# Editing a nanobody against peptidase inhibitor I78

The surface this nanobody covers on peptidase inhibitor I78, from Erythrobacteraceae, combines a helix, neighbouring strands and loops, offering both hydrophobic and charged side chains. The structures are computed, and every statement about binding rests on calculation rather than experiment.

Target, possibly one domain of the protein: MRIPILTSLALPLAACAGNAEPAETPADRMRQLTGGMCDADAVQNYLGRQANDEIGEEIVEKSGATILRWGPPYSNWTMDYRSNRVNVRYDAAMTITEITCG

Starting nanobody: DVQLVESGGGLVQPGGSLRLSCAASGRTISTDPTGWFRQAPGKEREFVVAILPFGSTKDAVSLEGRFTISRDNAKNTVYLQINSLRPEDTAVYYCASDPEYGVGSDDLGDYLEYWGQGTLVTVSS

Structure prediction before any mutation:
Amino acid sequence: MRIPILTSLALPLAACAGNAEPAETPADRMRQLTGGMCDADAVQNYLGRQANDEIGEEIVEKSGATILRWGPPYSNWTMDYRSNRVNVRYDAAMTITEITCG
Amino acid sequence: DVQLVESGGGLVQPGGSLRLSCAASGRTISTDPTGWFRQAPGKEREFVVAILPFGSTKDAVSLEGRFTISRDNAKNTVYLQINSLRPEDTAVYYCASDPEYGVGSDDLGDYLEYWGQGTLVTVSS
């Protein structure tokens, strides 16, 4: 892990004052620390919860992922792998049934 | 293959309203994050508004709530309602969609793979 987080404070010049984007969210800070690697074990407590956009944000944050992909009933995903993606399947009752990385 | 086709653009007067449509084919987008973006002549493309898989919406703060997104899953179509139109809203409006997205990002466009060709909105001054 590099020290880009520490240098972000030490490198105000690198920001070049785009001014549009405020500081990092807590999820952004965690991803910088972990390199954006998804840890599905950290989010298995969400199994059985109702799928919604707020729960999706929590799962991304706590898994350390940067990308979320929902799996509706009977859907198929592409066969690619991304180490920074968390995949969340749900059933017809909107219940989260599987959480994986890749 | 996925196609997104925008329609509903045209010439409108200041203070007017317009509804744009984004019809999807080749993929059902009912649970895909889908957003609207715009590009005025000589400017960079900018985020306008998006709808997330379960119906939450995000809009650009600078647009003051004049832009509303909605979705009709039966028609596989997403809409942009533009109210209180101003000359600075003149732009080509694009829709974009993808089954995955960056959560917590202010710019969903970084993650959306499929884009329409755009529809022109001109607000007369």

Numbering runs sequentially along each chain, without an antibody scheme. The binder's CDR2 loop meets target Asp53 on the helix and the patch around target Trp70, while CDR3 lies along the target strand bearing Ile67, Leu68 and Arg69. Each mutant is made from, and compared with, the best design so far, called the parent.

## P99G

Binder Pro99, in CDR3, only grazes target Leu68, Arg69 and Trp70. With glycine here, predicted affinity rises, and this mutant becomes the parent. Gly99 still brushes target Arg69 and Trp70, so its contacts do not explain the gain. Removing proline's backbone restraint may let the loop settle against the strand.

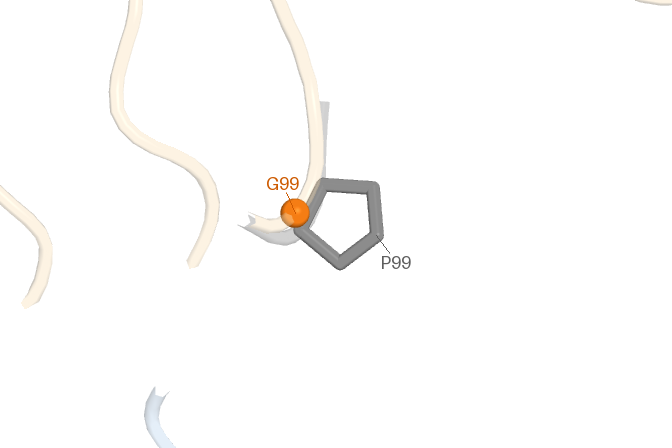
P99G, with no target residue near enough to draw; close-ups show old side chains in gray, new ones in orange and target residues in blue. These views use one predicted model apiece and draw its polar contacts as dashes; the discussion ignores those that don't recur across predictions.

## P53K + S56A

In CDR2, binder Pro53 rests on target Trp70, and binder Ser56 hydrogen-bonds to target Asp53 through both side chain and backbone. The mutant scores below the parent. Lys53 keeps the Trp70 contact and adds a backbone bond to target Asp53, but Ala56 has no hydroxyl to offer. The pose shifts, breaking a backbone bond that the parent makes between binder Val103 and target Thr66. Either edit could be responsible.

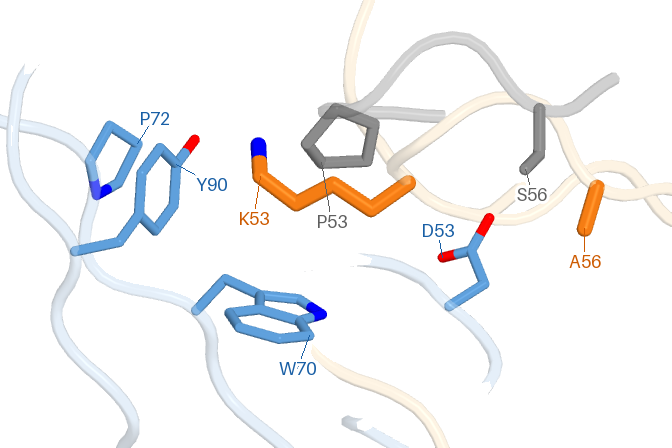
P53K + S56A with target Asp53, Trp70, Pro72 and Tyr90.

## D98E

Binder Asp98, in CDR3, has no steady contact with the target. Lengthening it to glutamate is strongly disfavored by the calculation. Glu98 makes no steady contact either, so the cause may lie within the binder, where the shorter acid could help shape the loop.

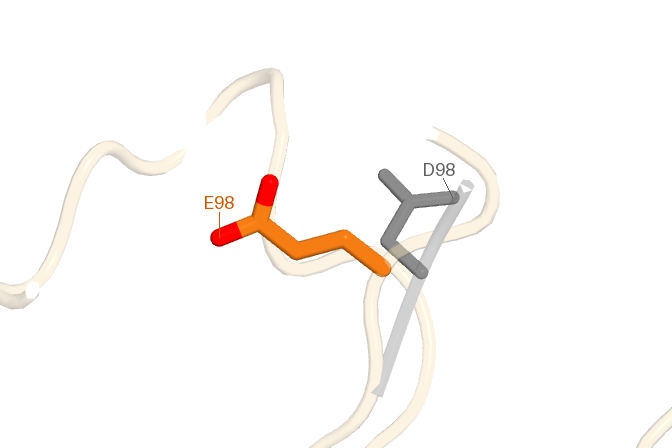
D98E, with the old binder laid onto the new pose and no target residue near enough to draw.

## F54N + E113Q

Binder Phe54, in CDR2, nestles among target Ala51, Asn52, Asp53, Trp70, Tyr90 and Met94, while binder Glu113 has no steady partner. Predicted affinity falls steeply, and no reliable pose emerges. A small polar amide is probably a poor filling for this largely hydrophobic pocket, although E113Q may contribute.

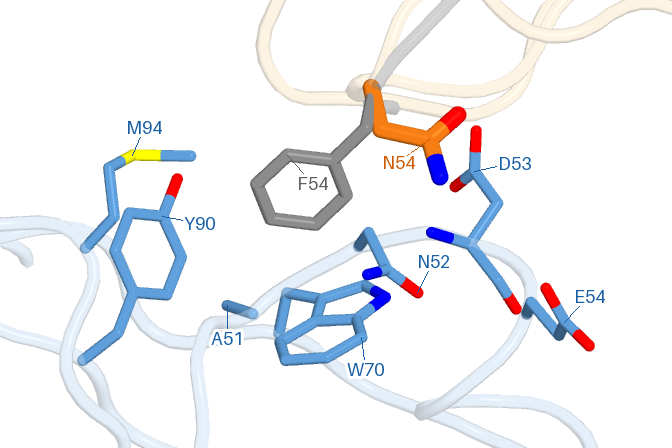
F54N, laid onto the parent's pose, with target Ala51, Asn52, Asp53, Trp70, Tyr90 and Met94.

## S56H + Y101F

Binder Ser56 bonds to target Asp53, and binder Tyr101, in CDR3, lies against target Leu68 and pairs with its backbone. The modelled interface deteriorates sharply. His56 gives up the side-chain bond to Asp53 for one to target Glu54, and Phe101 keeps the backbone pairing but loses the packing. In the shifted pose, binder Glu100 also leaves target Ile67. Either lost hydroxyl might matter, as might histidine's bulk.

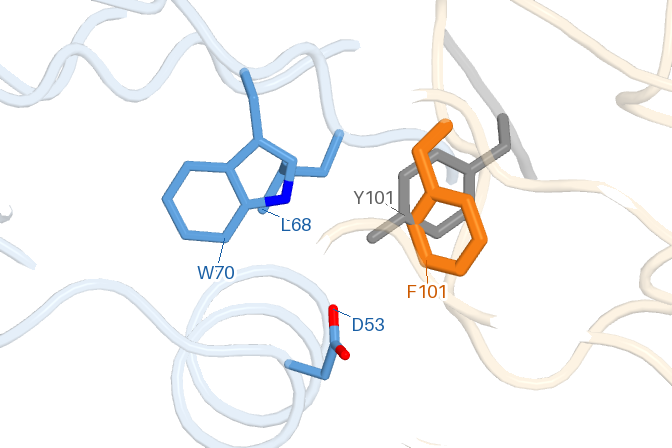
Y101F with target Asp53, Leu68 and Trp70.

## L52F + F54H

Binder Leu52 leans on target Asp53, and binder Phe54 fills the adjacent pocket. This mutant scores far below the parent, and its placement on the target is uncertain. Histidine is smaller and more polar than phenylalanine, and a ring at position 52 could crowd the helix, but the two effects cannot be separated.

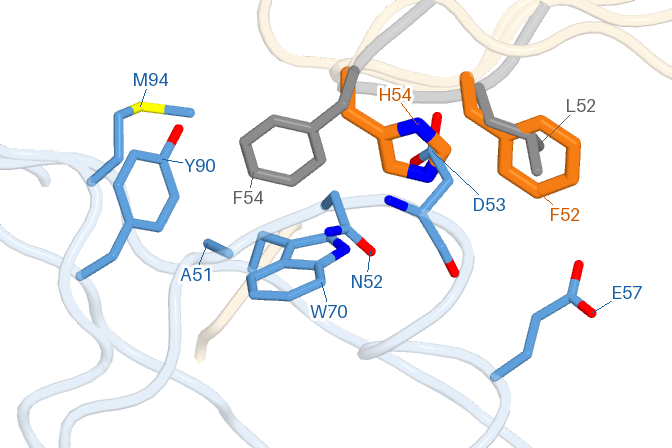
L52F + F54H, laid onto the parent's pose, with target Asn52, Asp53, Glu57, Trp70, Tyr90 and Met94.

## F54Y + D107N

Binder Phe54 sits against target Trp70, Tyr90 and Met94, whereas binder Asp107, in CDR3, makes no lasting contact. The calculation heavily disfavors the pair and yields no trustworthy pose. The pocket may lack room or a bonding partner for tyrosine's hydroxyl, though D107N could also disturb its loop.

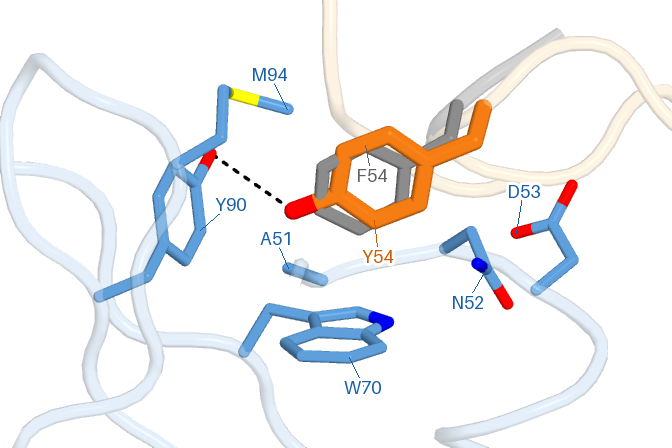
F54Y with target Ala51, Asn52, Asp53, Trp70, Tyr90 and Met94.

## F54Y + E100D

The same change to the pocket residue now accompanies an edit at binder Glu100, which lies on target Ile67 and Arg69 and forms salt bridges with target Arg82 and Arg85. Predicted affinity falls a long way, again without a dependable pose. Aspartate may be too short to reach the arginines, but a similar result with different partner edits casts suspicion on Tyr54.

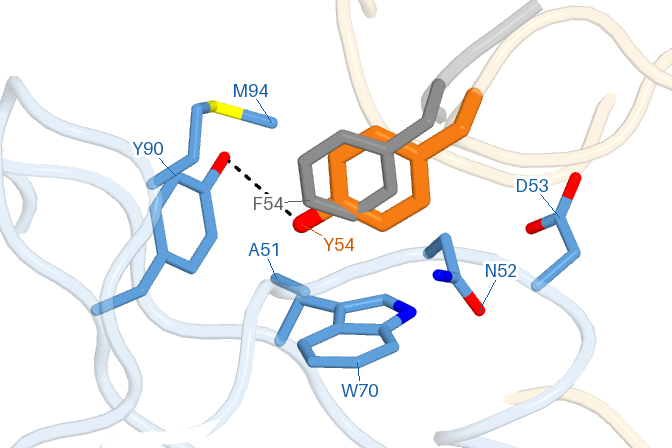
F54Y, from the mutant that also carries E100D, with target Asp53, Trp70, Tyr90 and Met94.

## D98P

Binder Asp98, which has no steady target partner, now becomes proline. The mutant scores below the parent. Pro98 makes no steady contact, yet the pose moves: binder Glu100 leaves target Ile67, and binder Tyr101 and Val103 lose their backbone bonds to target Leu68 and Thr66. Together with D98E, this suggests that the aspartate holds CDR3 in a shape that fits the strand.

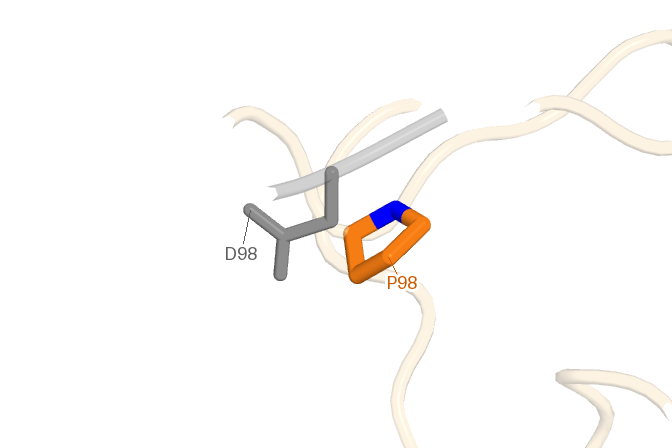
D98P, with the old binder laid onto the new pose and no target residue near enough to draw.

## E100G + Y111T

Binder Glu100 bridges to target Arg82 and Arg85, and both it and binder Tyr111 rest on target Ile67. The modelled interface deteriorates. Gly100 and Thr111 merely skim the strand, and the shifted pose loses the bond from binder Val103 to target Thr66. Binder Glu113 picks up a salt bridge with target Arg82, which suggests that this basic patch draws an acid, but the substitute apparently does not cover the losses.

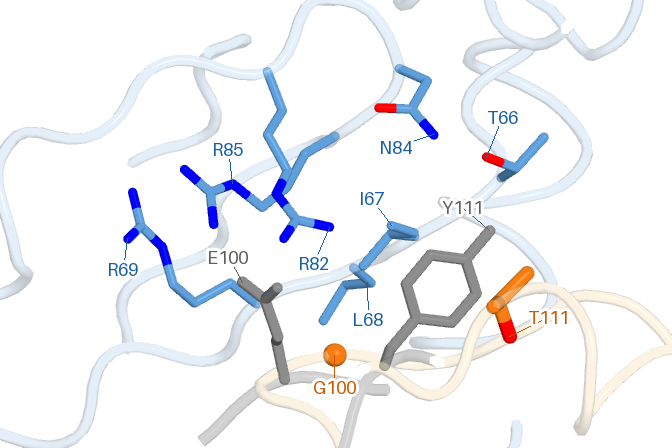
E100G + Y111T with target Thr66, Ile67, Leu68, Arg69, Arg82 and Arg85.

## L52N

Binder Leu52 packs against target Asp53. With asparagine in its place, predicted affinity falls sharply. Asn52 does hydrogen-bond to target Asp53, and the pose shifts to give binder Thr31 contacts with target Pro73 and Tyr90, and binder Tyr101 packing with target Trp70. However, binder Pro53 leaves Trp70, and binder Phe54 loses its Tyr90 contact and its backbone bond to Asp53. The new bond seems to come at the price of unseating CDR2.

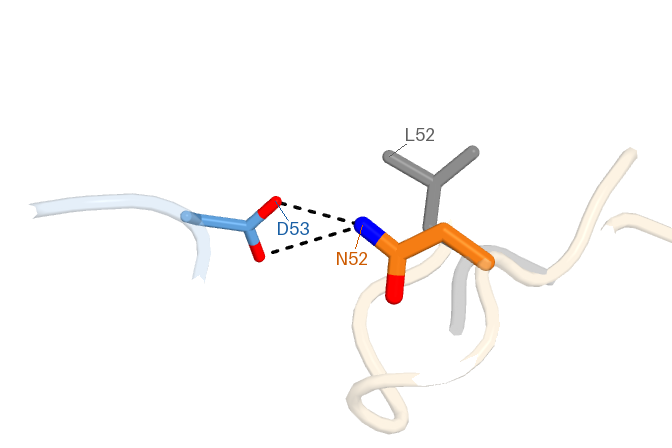
L52N with target Asp53, the old binder laid onto the new pose.

## Y111D

Binder Tyr111, late in CDR3, lies against target Ile67. The aspartate mutant scores about level with the parent, which stays in place. Asp111 has no steady target contact, so the ring's packing appears dispensable. This also points to Glu100 as the likelier source of the loss in E100G + Y111T.

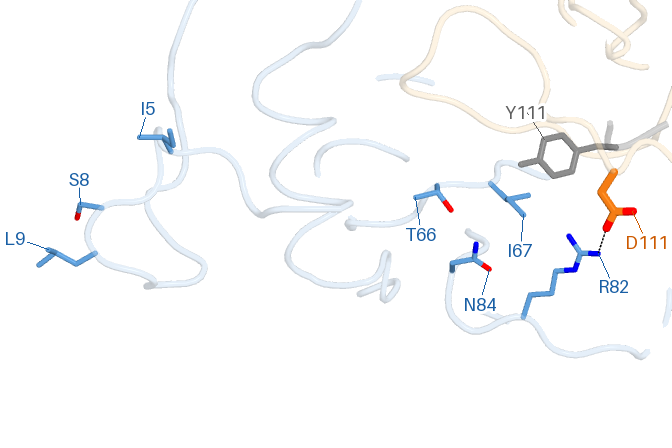
Y111D with target Ile5, Ser8, Leu9, Thr66, Ile67, Arg82 and Asn84.

## F54I + E113D

Binder Phe54 occupies the pocket and makes a backbone bond to target Asp53, while binder Glu113 has no steady contact. The mutant is strongly disfavored by the calculation. Ile54 reaches most of the pocket but loses target Ala51 and the backbone bond, and Asp113 remains unpartnered. The pose moves toward target Pro72 and Tyr90, pulling binder Leu52, Gly55 and Ser56 out of their contacts or backbone bonds with target Asp53. A branched side chain probably seats the loop differently from a flat ring, though E113D is not tested alone.

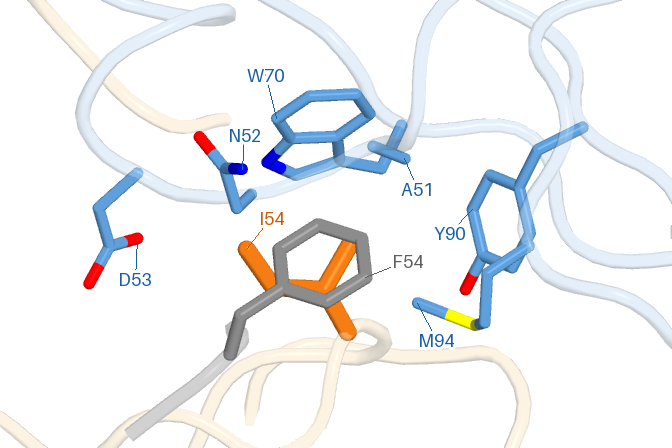
F54I with target Ala51, Asn52, Asp53, Trp70, Tyr90 and Met94.

## S56Y + Y101V

Binder Ser56 offers its hydroxyl to target Asp53, and binder Tyr101 holds target Leu68 by packing and backbone pairing. The modelled interface deteriorates badly. Tyr56 keeps only packing and a backbone bond with Asp53, while Val101 loses Leu68 and just brushes target Trp70. As the pose shifts, binder Glu100 leaves target Arg69. Both loops seem to lose some grip, so neither edit can take the blame alone.

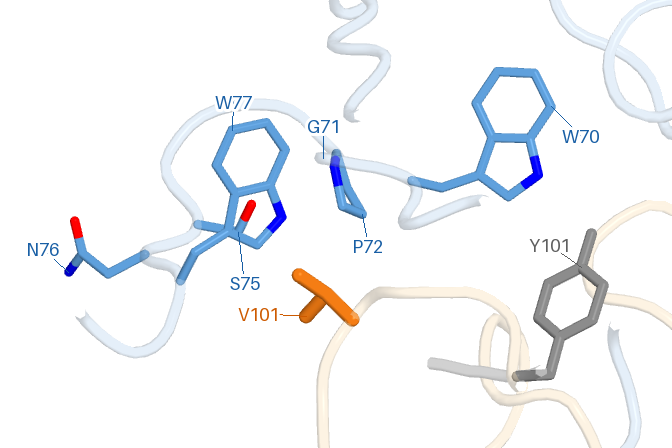
Y101V with target Trp70, Gly71, Pro72, Ser75, Asn76 and Trp77, the old binder laid onto the new pose.

## P53V + K58N

Binder Pro53 sits on target Trp70, and in the parent binder Lys58 forms a salt bridge with target Glu57. Predicted affinity falls. Val53 stays on Trp70 and gains a backbone bond to target Asp53, while Asn58 has no steady contact. The cost could come from the missing charge pair or from losing proline's rigidity.

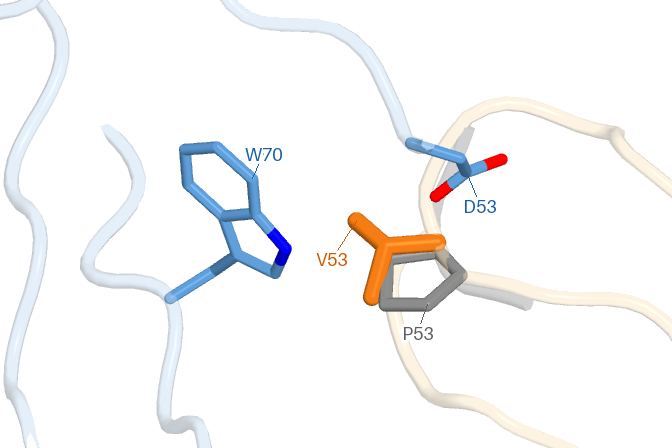
P53V with target Asp53 and Trp70.

## T31E + P53R

Binder Thr31, in CDR1, lightly touches target Pro72 and Tyr90, and binder Pro53 packs against target Trp70. The mutant scores below the parent. Glu31 has no steady contact, whereas Arg53 keeps Trp70, reaches target Pro72 and bonds to target Tyr90 and Asp53. The pose shifts, however, and binder Glu100 and Tyr101 lose their packing on target Ile67 and Leu68. Gains at one loop may be outweighed at the other, with either edit a possible cause.

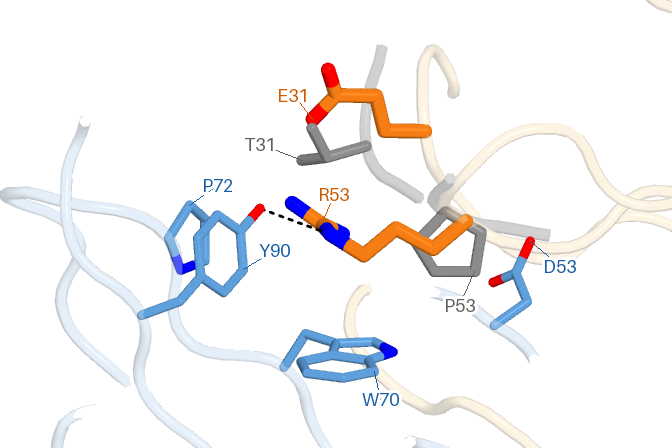
T31E + P53R with target Asp53, Trp70, Pro72 and Tyr90.

## P53E

Binder Pro53, resting on target Trp70, now changes alone. Glutamate is disfavored by the calculation, although it keeps that contact and adds a hydrogen bond to target Tyr90. The contacts do not explain the loss. Since every replacement tried here retains Trp70, proline's likely contribution is to fix the turn that presents binder Phe54.

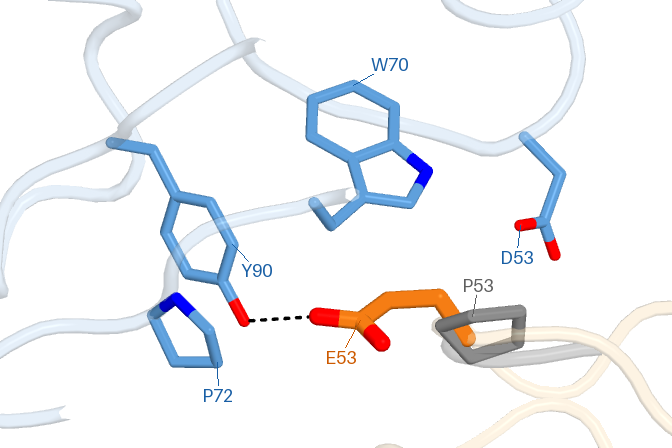
P53E with target Asp53, Trp70, Pro72 and Tyr90.

## G102A + Y111D

Binder Gly102, in CDR3, grazes target Thr66, and binder Tyr111 lies on target Ile67. The modelled interface improves, and both edits are kept. Ala102 lightly touches Thr66 and Ile67, Asp111 has no steady contact, and the salt bridge from binder Lys58 to target Glu57 disappears. Because Y111D alone makes little difference, the gain probably comes from alanine, at least in this combination. Its methyl group may steady the loop against the strand.

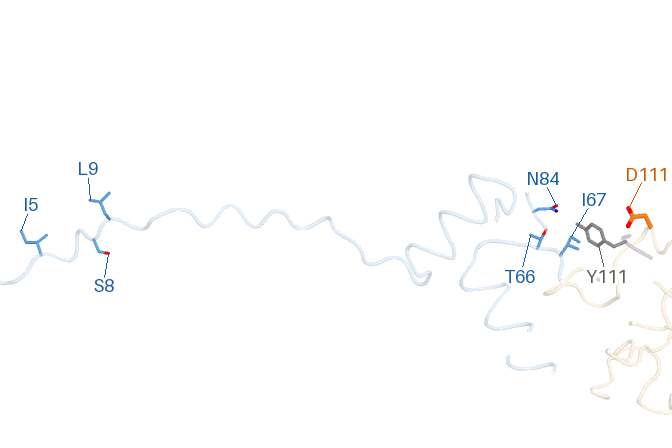
Y111D, from the mutant that also carries G102A, with target Ile5, Ser8, Leu9, Thr66, Ile67 and Asn84.

## The final design

The best design carries P99G + G102A + Y111D. Its predicted affinity is far above that of the starting nanobody, and its interface is modelled with confidence.

Final nanobody: DVQLVESGGGLVQPGGSLRLSCAASGRTISTDPTGWFRQAPGKEREFVVAILPFGSTKDAVSLEGRFTISRDNAKNTVYLQINSLRPEDTAVYYCASDGEYAVGSDDLGDDLEYWGQGTLVTVSS

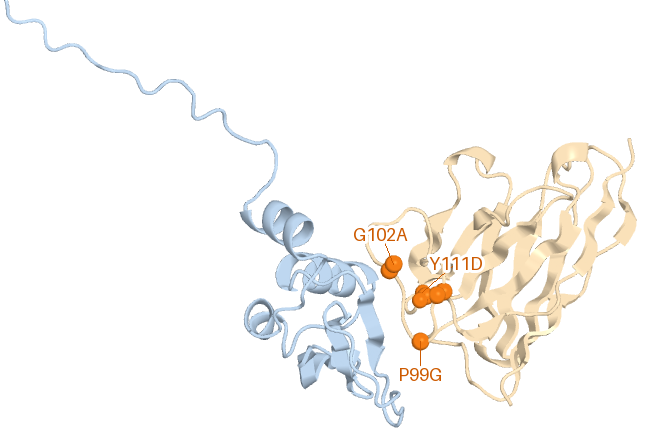
The whole final complex, with the target pale blue, the binder pale orange and the side chains that differ from the start as orange spheres.

## What this target wants from a binder

On CDR2, the predictions favor phenylalanine at binder position 54, in the pocket lined by target Trp70, Tyr90 and Met94. Every mutant replacing it scores far lower, though each carries a second edit. Around it they favor hydrophobic Leu52, rigid Pro53, and Gly55 and Ser56 hydrogen-bonding to target Asp53.

On CDR3, they favor a long acid at binder position 100 for target Arg82 and Arg85, with binder Tyr101 and Val103 pairing with the backbone of target Leu68 and Thr66. Val103, never edited, also covers target Glu57, Val60 and Leu68. Loop shape appears to matter too, with binder Asp98, Gly99 and Ala102 preferred despite little direct contact, while position 111 can give up its ring.

The calculations argue against replacing binder Asp98 or Pro53, against polar or branched side chains in the pocket, and against gaining a hydrogen bond at the expense of either loop's seating.